# Editing an antibody Fv against a Phormidium DUF488 family protein

The binder covered a largely helical surface of a DUF488 family protein from Phormidium. Acidic side chains ran along this surface beside a hydrophobic strip, with the target's N-terminus at one edge and a tryptophan-proline pair at another.

Target sequence: MSLRIQTSCYSKVPPSPRAICISRGMPRGKQYKRYWPLAPGPWFKSVDQDEYRRRYFAQLNQLDPVEVLCDLFELTGQLDPILLCYEPPGQFCHRRLFAEWINAQCPSWEIPEMK

Starting Fv: VH: EVQLQESGPSLVKPSQTLSLTCSVTGDSVTRVLFSWIRKFPGNKLEYMGYIFYGDITKYHPSLKSRISITRDTSKNQYYLQLNSVTTEDTATYYCARGRFKYWGQGTSVTVSS VL: DIVLTQSPATLSVTPGDSVSLSCRASQSVDIMLHWYQQKSHESPRLLIKYMSELMSGIPSRFSGSGSGTDFTLSINSVETEDFGMYFCQQSRGGTATFGGGTKLEIK

Here is the predicted structure of the unmutated complex.
Amino acid sequence: MSLRIQTSCYSKVPPSPRAICISRGMPRGKQYKRYWPLAPGPWFKSVDQDEYRRRYFAQLNQLDPVEVLCDLFELTGQLDPILLCYEPPGQFCHRRLFAEWINAQCPSWEIPEMK
Amino acid sequence: EVQLQESGPSLVKPSQTLSLTCSVTGDSVTRVLFSWIRKFPGNKLEYMGYIFYGDITKYHPSLKSRISITRDTSKNQYYLQLNSVTTEDTATYYCARGRFKYWGQGTSVTVSS
Amino acid sequence: DIVLTQSPATLSVTPGDSVSLSCRASQSVDIMLHWYQQKSHESPRLLIKYMSELMSGIPSRFSGSGSGTDFTLSINSVETEDFGMYFCQQSRGGTATFGGGTKLEIK
Repeated sequence: MSLRIQTSCYSKVPPSPRAICISRGMPRGKQYKRYWPLAPGPWFKSVDQDEYRRRYFAQLNQLDPVEVLCDLFELTGQLDPILLCYEPPGQFCHRRLFAEWINAQCPSWEIPEMK
Repeated sequence: EVQLQESGPSLVKPSQTLSLTCSVTGDSVTRVLFSWIRKFPGNKLEYMGYIFYGDITKYHPSLKSRISITRDTSKNQYYLQLNSVTTEDTATYYCARGRFKYWGQGTSVTVSS
Repeated sequence: DIVLTQSPATLSVTPGDSVSLSCRASQSVDIMLHWYQQKSHESPRLLIKYMSELMSGIPSRFSGSGSGTDFTLSINSVETEDFGMYFCQQSRGGTATFGGGTKLEIK
């Protein structure tokens, strides 16, 4: 029995019980559920990718991954969460950095990008 | 509606083990975190630890040597054991679910000779 | 550990007054600060999560503001049912910690 979570972007996933916003902003006129601890800090537009990775992992390392998973499933009412930000698949984004961070905590905890 | 209720002894002698039960009704969802928190005389709250899906536990570092949190999912019950208690463990003990969204009523425990 | 300092320890007011309760963190917790109410002989009740998100069923006279290290819980036009203890709690890092509480009592 595994804890399944996916990542995607706003253009592919409309508001729904599984959909969770993890960006600092939200698409105009849309109301997604929001999980603030996974949104990048205010620095997110002012650093290059290397510094972005460093700061975002520093932010995540202050969190307990078990508590994060619990929060996400509570937000969705126990449905498998889909974590959303703006970037289309393949672009550098914090949703994939979160997936790396969770997988590093437990190799069996994979967070695939939705196709 | 989810409801939590603590139960156990109200008086424990120093050096004994405090054992408390949290009984949960209203649902039996499995991907949740259950915590124990205590409130000391003088209103100080202390997070004691949690148990999560797959029996993953985490304990407050100051309690790590004396605390055990376990569960029986068939009874929808969660347990606290605190070994070698002293008068400083006198507190009201609460269980909570969903990172403190749902709290039990609390149970008052006095540690005294 | 992140220390949360609440002030004042006691706040005496008349129903109808508007009040602000302060919570200060020893280091930044970003917006990861939460507020609880505990009335006499009751369990704590979560009022506000993530600084300003009002929980379902909580009256709109409650609001939260701040960021970083300084946070405020505001009650617009206190009602008699609002008297009791108020606690802040941080979830930014490490073990969760709580403030020492503010007692809101009738003047």

All structures and outcomes were computed rather than measured, so every effect on binding is a prediction. Numbering is sequential along each chain, and binder residues are marked heavy or light.

At the start, the heavy chain covered the target's N-terminus and the stretch from Asp64 to Asp80, while the light chain met target Trp36, Pro37 and Gln62. Each variant was built on and compared with the reference, the best design up to that point.

## Heavy Arg99Tyr + light Met32Tyr

Heavy Arg99Tyr + light Met32Tyr ranked far lower than the starting design. In CDR-H3, heavy Arg99 had formed salt bridges with target Glu67 and Asp71, while light Met32 in CDR-L1 had rested on target Pro37. The variant could not be placed reliably on the target. Lost charge pairing or added bulk may have been responsible, but neither edit was tested alone.

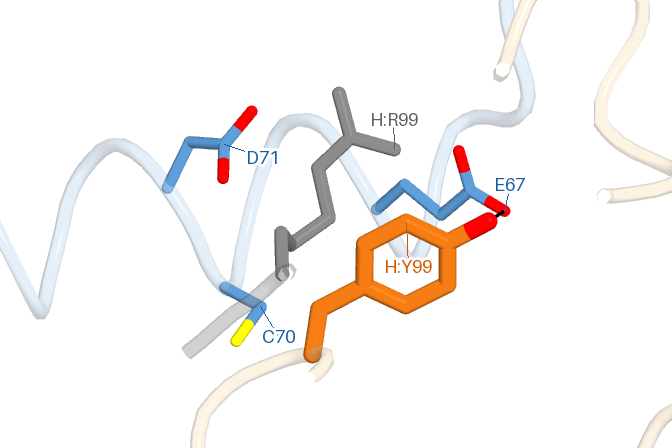
Heavy Arg99Tyr is shown with the old side chain in gray, the new one in orange, and target Glu67, Cys70 and Asp71 in blue. The close-ups each come from a single predicted structure, whose polar contacts are dashed; some don't hold up in repeat predictions, and the text doesn't count them.

## Heavy Arg31Lys + heavy Tyr50Leu

Heavy Arg31Lys + heavy Tyr50Leu was predicted to bind far worse. Heavy Arg31 in CDR-H1 had lain against target Leu3 and Phe73, paired with Asp80 and hydrogen-bonded to the Ser2 backbone. Heavy Tyr50 in CDR-H2 had hydrogen-bonded to target Asp64 and covered Val66 and Glu67. The edits preserved charge but removed a flat guanidinium group and a phenol ring. No dependable pose emerged to show which mattered.

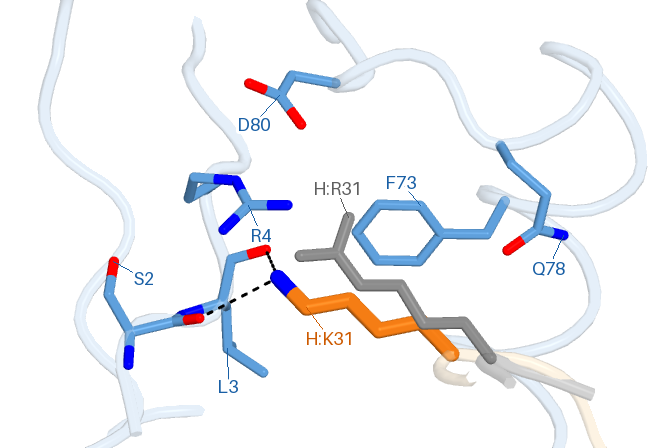
Heavy Arg31Lys is shown near target Ser2, Leu3, Phe73, Gln78 and Asp80.

## Heavy Val29Phe

Heavy Val29Phe ranked about level with the reference and was not kept. Both side chains at this CDR-H1 position leaned on target Gln78. Elsewhere, gains such as contacts with target Leu69 and Trp109 came with losses, including the salt bridge to target Asp80, and these may have cancelled out.

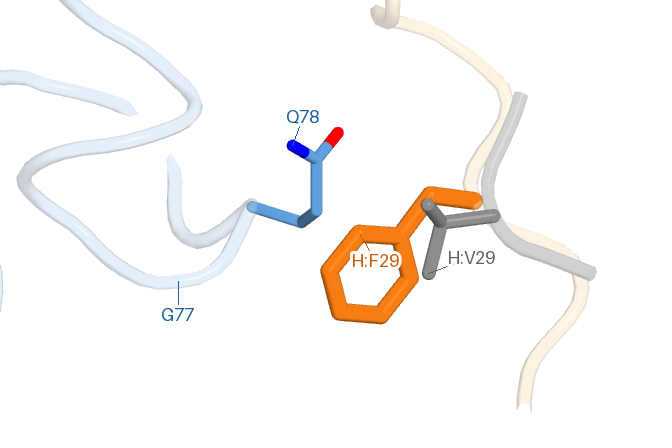
Heavy Val29Phe is shown beside target Gly77 and Gln78.

## Heavy Arg97Leu

With heavy Arg97Leu, the Fv was expected to be a much weaker binder. The CDR-H3 arginine had formed a salt bridge with target Glu74, whereas leucine found no lasting partner. CDR-H1 also lost contacts with target Leu3 and Gln78, suggesting that the charge pair helped seat the neighbouring loop.

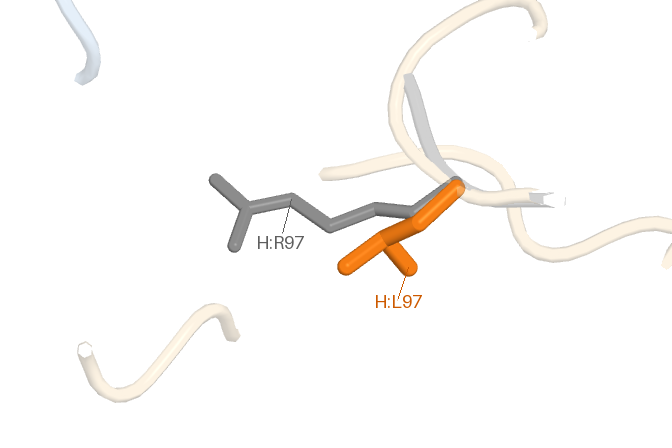
Heavy Arg97Leu is shown with the old binder laid onto the new pose and no target residue close enough to draw.

## Heavy Tyr102Arg + light Lys49Met

Heavy Tyr102Arg + light Lys49Met left predicted binding essentially unchanged, and the reference stayed. Heavy Tyr102 in CDR-H3 had only grazed target Glu74, as framework residue light Lys49 had grazed target Leu75. Neither replacement held a contact, consistent with both positions being peripheral.

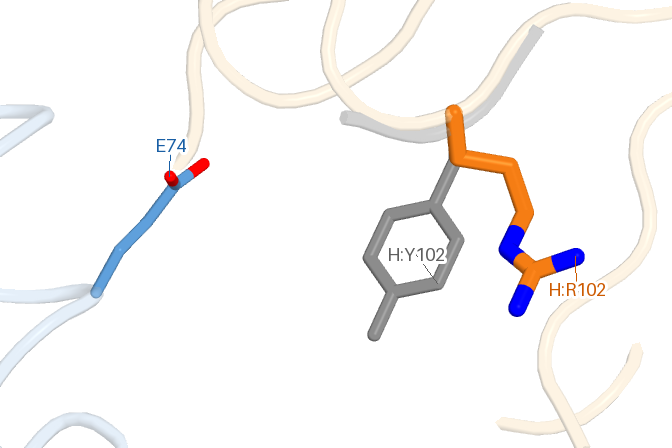
Heavy Tyr102Arg is shown with target Glu74.

## Heavy Phe52Glu

Heavy Phe52Glu ranked far lower. The CDR-H2 ring had sat on target Leu3, Val66 and Cys70, and without it the binder's placement became uncertain. Burying a carboxylate on a hydrophobic patch flanked by acids would probably be costly.

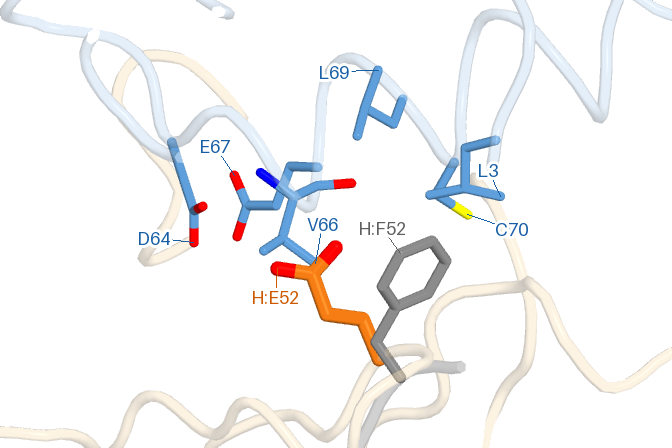
Heavy Phe52Glu is laid onto the reference pose, near target Leu3, Val66, Leu69 and Cys70.

## Heavy Tyr50Met + heavy Phe52Met

Much worse binding was predicted for heavy Tyr50Met + heavy Phe52Met. Both CDR-H2 rings had bordered target Val66, and the tyrosine had bonded to target Asp64. The variant had no reliable pose. Methionine is hydrophobic but flexible, so hydrophobicity alone seemed insufficient to replace this pair.

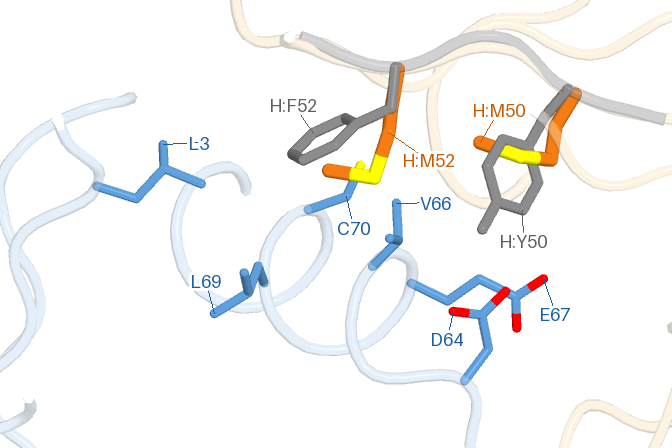
Heavy Tyr50Met + heavy Phe52Met is laid onto the reference pose, near target Leu3, Asp64, Val66 and Cys70.

## Heavy Tyr50Pro

Heavy Tyr50Pro fell far below the reference in rank, and its position on the target was unresolved. Proline could not supply the tyrosine's hydrogen bond to target Asp64. It also lacks a backbone NH and may have distorted the strand leading into CDR-H2.

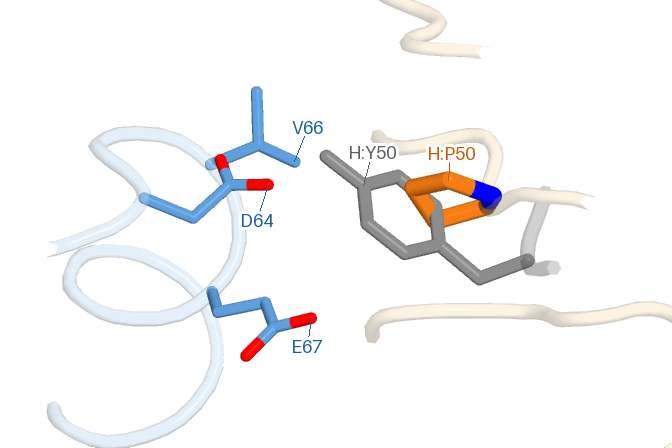
Heavy Tyr50Pro is shown with target Asp64, Val66 and Glu67.

## Heavy Ser28Pro

Heavy Ser28Pro was predicted to bind about as well as the reference and was not carried forward. Neither residue engaged the target steadily, and this part of CDR-H1 apparently tolerated a more constrained backbone.

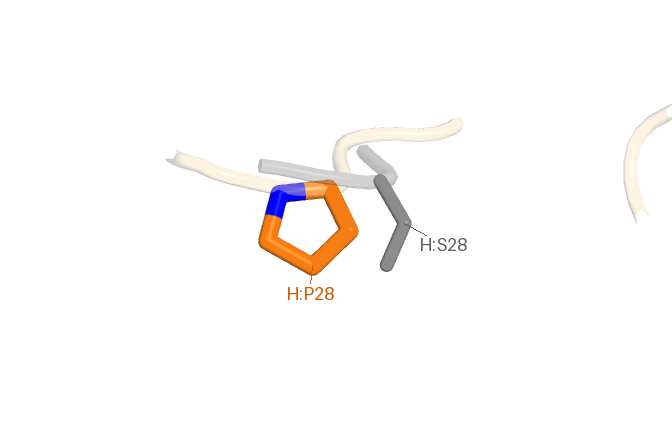
Heavy Ser28Pro is shown with no target residue near enough to draw.

## Heavy Leu33Gly + heavy Tyr53Ser + heavy Ile56Leu

Heavy Leu33Gly + heavy Tyr53Ser + heavy Ile56Leu was expected to be a far weaker binder. Heavy Leu33 in CDR-H1 had covered target Glu67 and Cys70, but glycine only brushed the cysteine. In CDR-H2, heavy Ser53 gave up the tyrosine's contacts with target Met1 and Leu3. Heavy Leu56 settled against target Val66, yet the gains apparently could not offset shrinking two interface side chains.

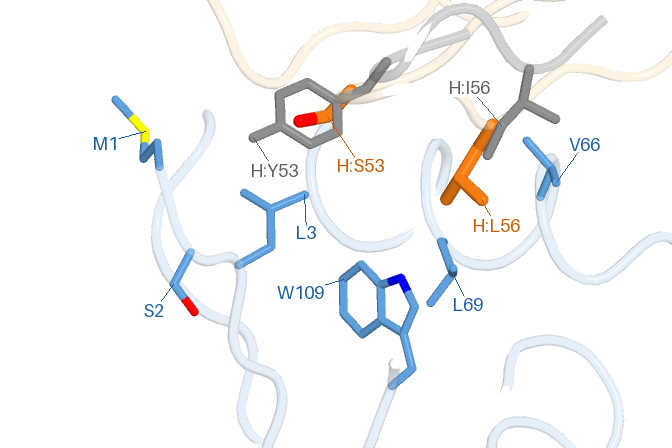
Heavy Tyr53Ser + heavy Ile56Leu is shown with target Met1, Leu3, Val66 and Trp109.

## Heavy Val32Thr

Heavy Val32Thr ranked higher and became the reference. The CDR-H1 valine had made only glancing contact with target Cys70, Glu74 and Gln78, and threonine merely skimmed Cys70. Elsewhere, heavy Phe52 reached target Leu69 and heavy Ile56 reached target Trp109, while the heavy Arg31 backbone lost its bond to target Gln78. The same two gains had accompanied heavy Val29Phe without benefit, so the contacts did not clearly explain the result. A similarly sized side chain with a hydroxyl may have suited the polar surroundings.

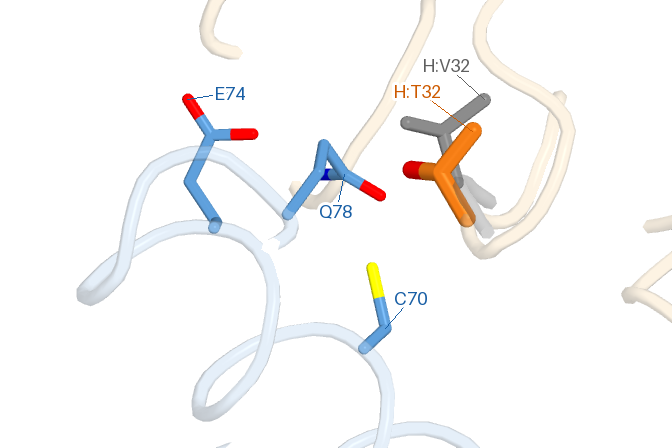
Heavy Val32Thr is shown with target Cys70, Glu74 and Gln78.

## Heavy Arg31His + heavy Tyr50Phe + heavy Tyr53Asp

Heavy Arg31His + heavy Tyr50Phe + heavy Tyr53Asp was predicted to bind far worse than the new reference. Heavy His31 touched target Met1 and Phe73 but lost Leu3, Gln78 and Asp80. Heavy Phe50 lacked the hydroxyl that had bonded to target Asp64. Heavy Asp53 retained only target Met1 and brought negative charge toward an acidic surface. Any of these could have contributed.

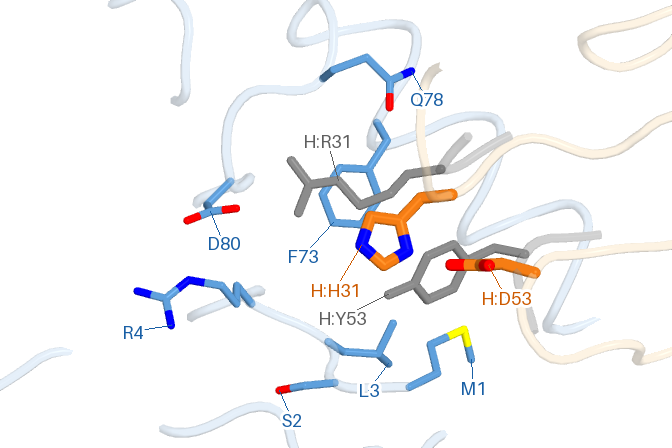
Heavy Arg31His + heavy Tyr53Asp is shown with target Met1, Leu3, Phe73 and Asp80.

## Heavy Thr30Ile + heavy Phe52Tyr + heavy Gly98Asn

Heavy Thr30Ile + heavy Phe52Tyr + heavy Gly98Asn ranked lower. Heavy position 30 in CDR-H1 remained without a steady partner, and heavy Asn98 in CDR-H3 gained a hydrogen bond to target Glu74. Heavy Tyr52 exchanged target Leu3 and Leu69 for Met1, while heavy Arg31 lost its hold on target Leu3, Gln78 and Asp80. The new bond seemed too little to compensate.

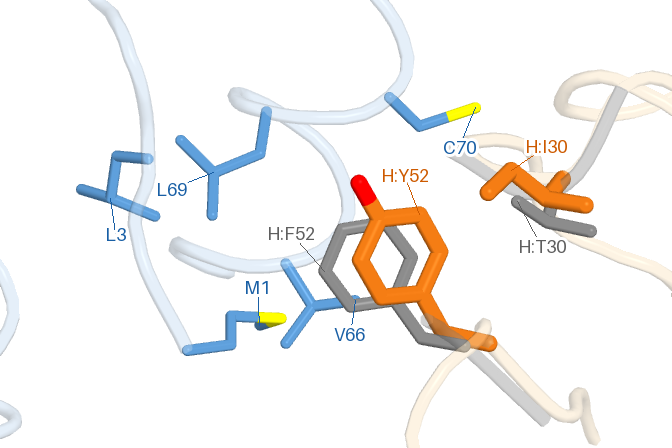
Heavy Thr30Ile + heavy Phe52Tyr is shown with target Met1, Leu3, Val66, Leu69 and Cys70.

## Heavy Tyr50Gln

Heavy Tyr50Gln made no clear difference to the ranking, so tyrosine stayed. Glutamine gave up target Asp64 and Val66 but hydrogen-bonded to Glu67, which also gained a salt bridge from heavy Lys58. A ring therefore appeared dispensable here if the replacement could bond to a nearby acid, something the leucine, methionine, proline and phenylalanine side chains could not do.

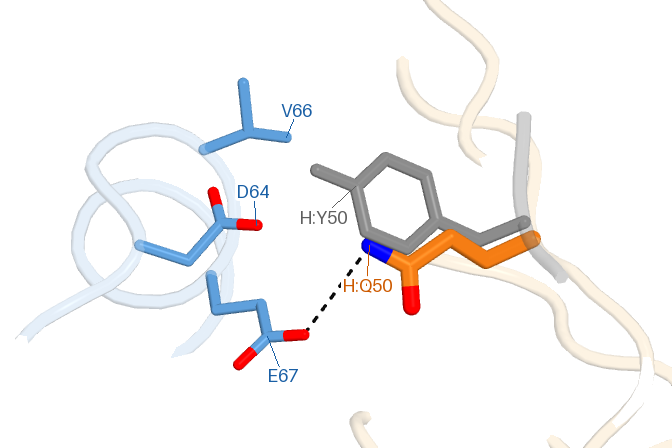
Heavy Tyr50Gln is shown with target Asp64, Val66 and Glu67.

## Heavy Arg31Tyr + heavy Asn99 from Arg99Asn

Heavy Arg31Tyr + heavy Arg99Asn was expected to be a stronger binder, and both edits entered the reference. Heavy Tyr31 lay against target Phe73, and its backbone and that of heavy Thr30 bonded to target Gln78. Heavy Asn99 hydrogen-bonded to target Asp71 and the Glu67 backbone. The salt bridges of both arginines were gone, suggesting that well-placed neutral groups could replace them. The share of each edit remained unknown.

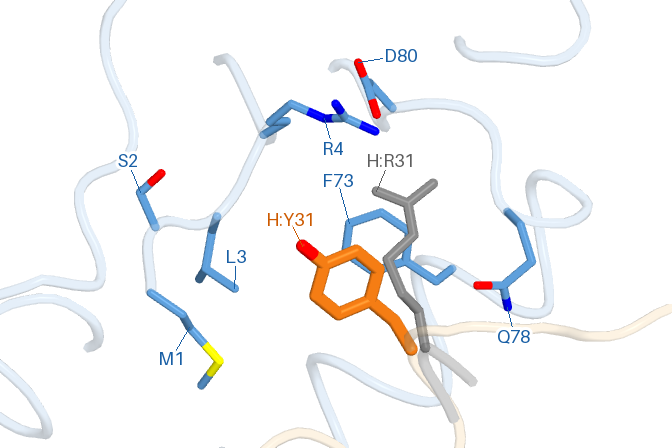
Heavy Arg31Tyr is shown with target Leu3, Phe73, Gln78 and Asp80.

## Heavy Thr32His + heavy Phe52Trp

Heavy Thr32His + heavy Phe52Trp ranked far lower. In the reference, heavy Thr32 had come to hydrogen-bond with target Glu74. Histidine kept that bond and added target Gln78, while heavy Trp52 spread beyond target Val66 and Cys70 to Leu3 and Leu69. However, heavy Val29 and Thr30 lost target Gln78, and heavy Tyr31 left target Phe73. The larger side chains may have gained their contacts by displacing CDR-H1.

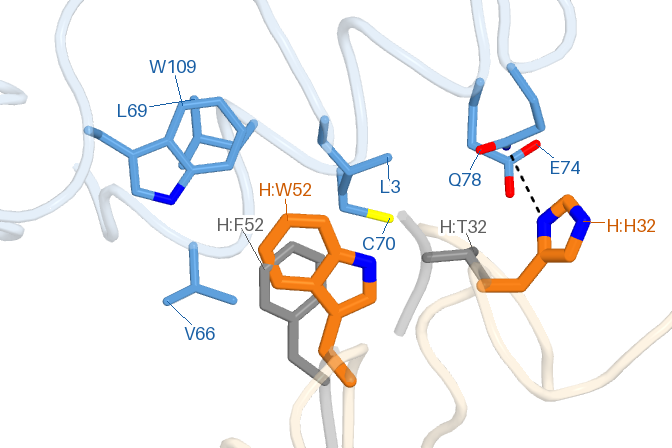
Heavy Thr32His + heavy Phe52Trp is shown with target Leu3, Val66, Cys70, Glu74 and Gln78.

## Heavy Val29Ala + heavy Tyr31Trp + heavy Leu33Ile

Heavy Val29Ala + heavy Tyr31Trp + heavy Leu33Ile was predicted to bind better and was adopted. Heavy Trp31 kept target Phe73 and Gln78 while extending over Met1, Ser2 and Leu3. Heavy Ala29 still met target Gln78, and heavy Ile33 retained target Cys70 but not Glu67. Heavy Thr30 and Tyr53 gained interactions with target Met1, though heavy Phe52 lost target Cys70. The indole's wider coverage was a plausible cause, but no variant isolated it.

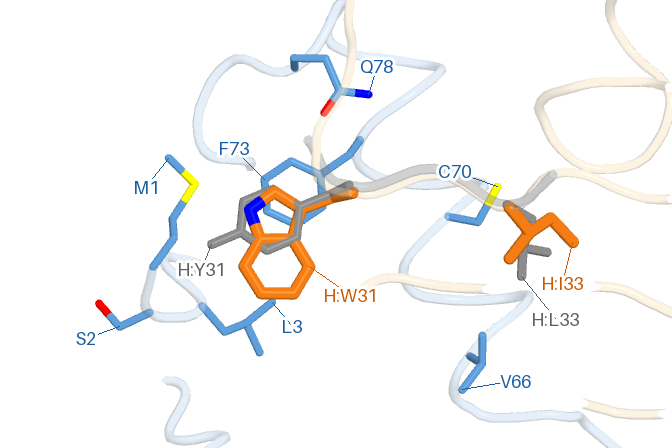
Heavy Tyr31Trp + heavy Leu33Ile is shown with target Met1, Ser2, Leu3, Cys70 and Phe73.

## The resulting design and the target's preferences

The best design carried heavy Val29Ala + Arg31Trp + Val32Thr + Leu33Ile + Arg99Asn, with the light chain unchanged. It ranked far higher than the start, and its interface was modelled with confidence.

Final Fv: VH: EVQLQESGPSLVKPSQTLSLTCSVTGDSATWTIFSWIRKFPGNKLEYMGYIFYGDITKYHPSLKSRISITRDTSKNQYYLQLNSVTTEDTATYYCARGNFKYWGQGTSVTVSS VL: DIVLTQSPATLSVTPGDSVSLSCRASQSVDIMLHWYQQKSHESPRLLIKYMSELMSGIPSRFSGSGSGTDFTLSINSVETEDFGMYFCQQSRGGTATFGGGTKLEIK

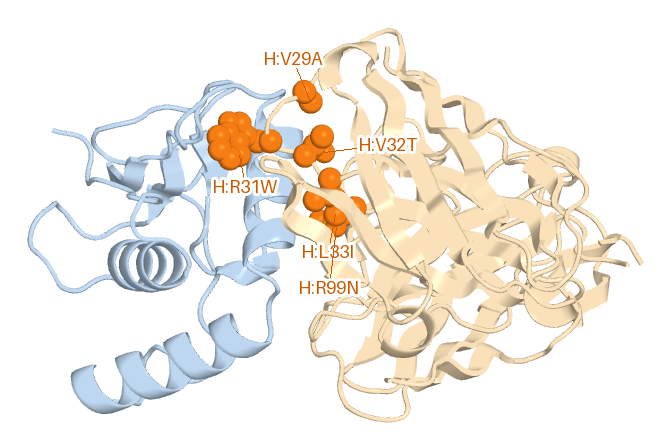
The whole final complex is shown with the target in pale blue, the binder in pale orange, and side chains that differ from the start as orange spheres.

On the hydrophobic strip, the predictions favored a broad aromatic at heavy 31, spanning target Phe73 and the N-terminus, and phenylalanine at heavy 52 against target Val66 and Leu69. An aliphatic residue at heavy 33 and tyrosine at heavy 53 completed that cover, although these were only edited in combinations. Light Ile31, Met32 and Tyr50 covered target Trp36 and Pro37.

Along the acidic stretch, they favored arginine at heavy 97 and a small hydroxyl side chain at heavy 32, both facing target Glu74. Heavy 50 suited a hydrogen-bond donor, tyrosine or glutamine, near target Asp64 and Glu67. Neutral asparagine served at heavy 99, at least alongside an aromatic at heavy 31.

The predictions argued against removing heavy Arg97, placing an acid at heavy 52 or proline at heavy 50, shrinking heavy 33 and 53 together, or enlarging heavy 32 and 52 together. They favored keeping CDR-H1 seated on the target over adding contacts at its expense.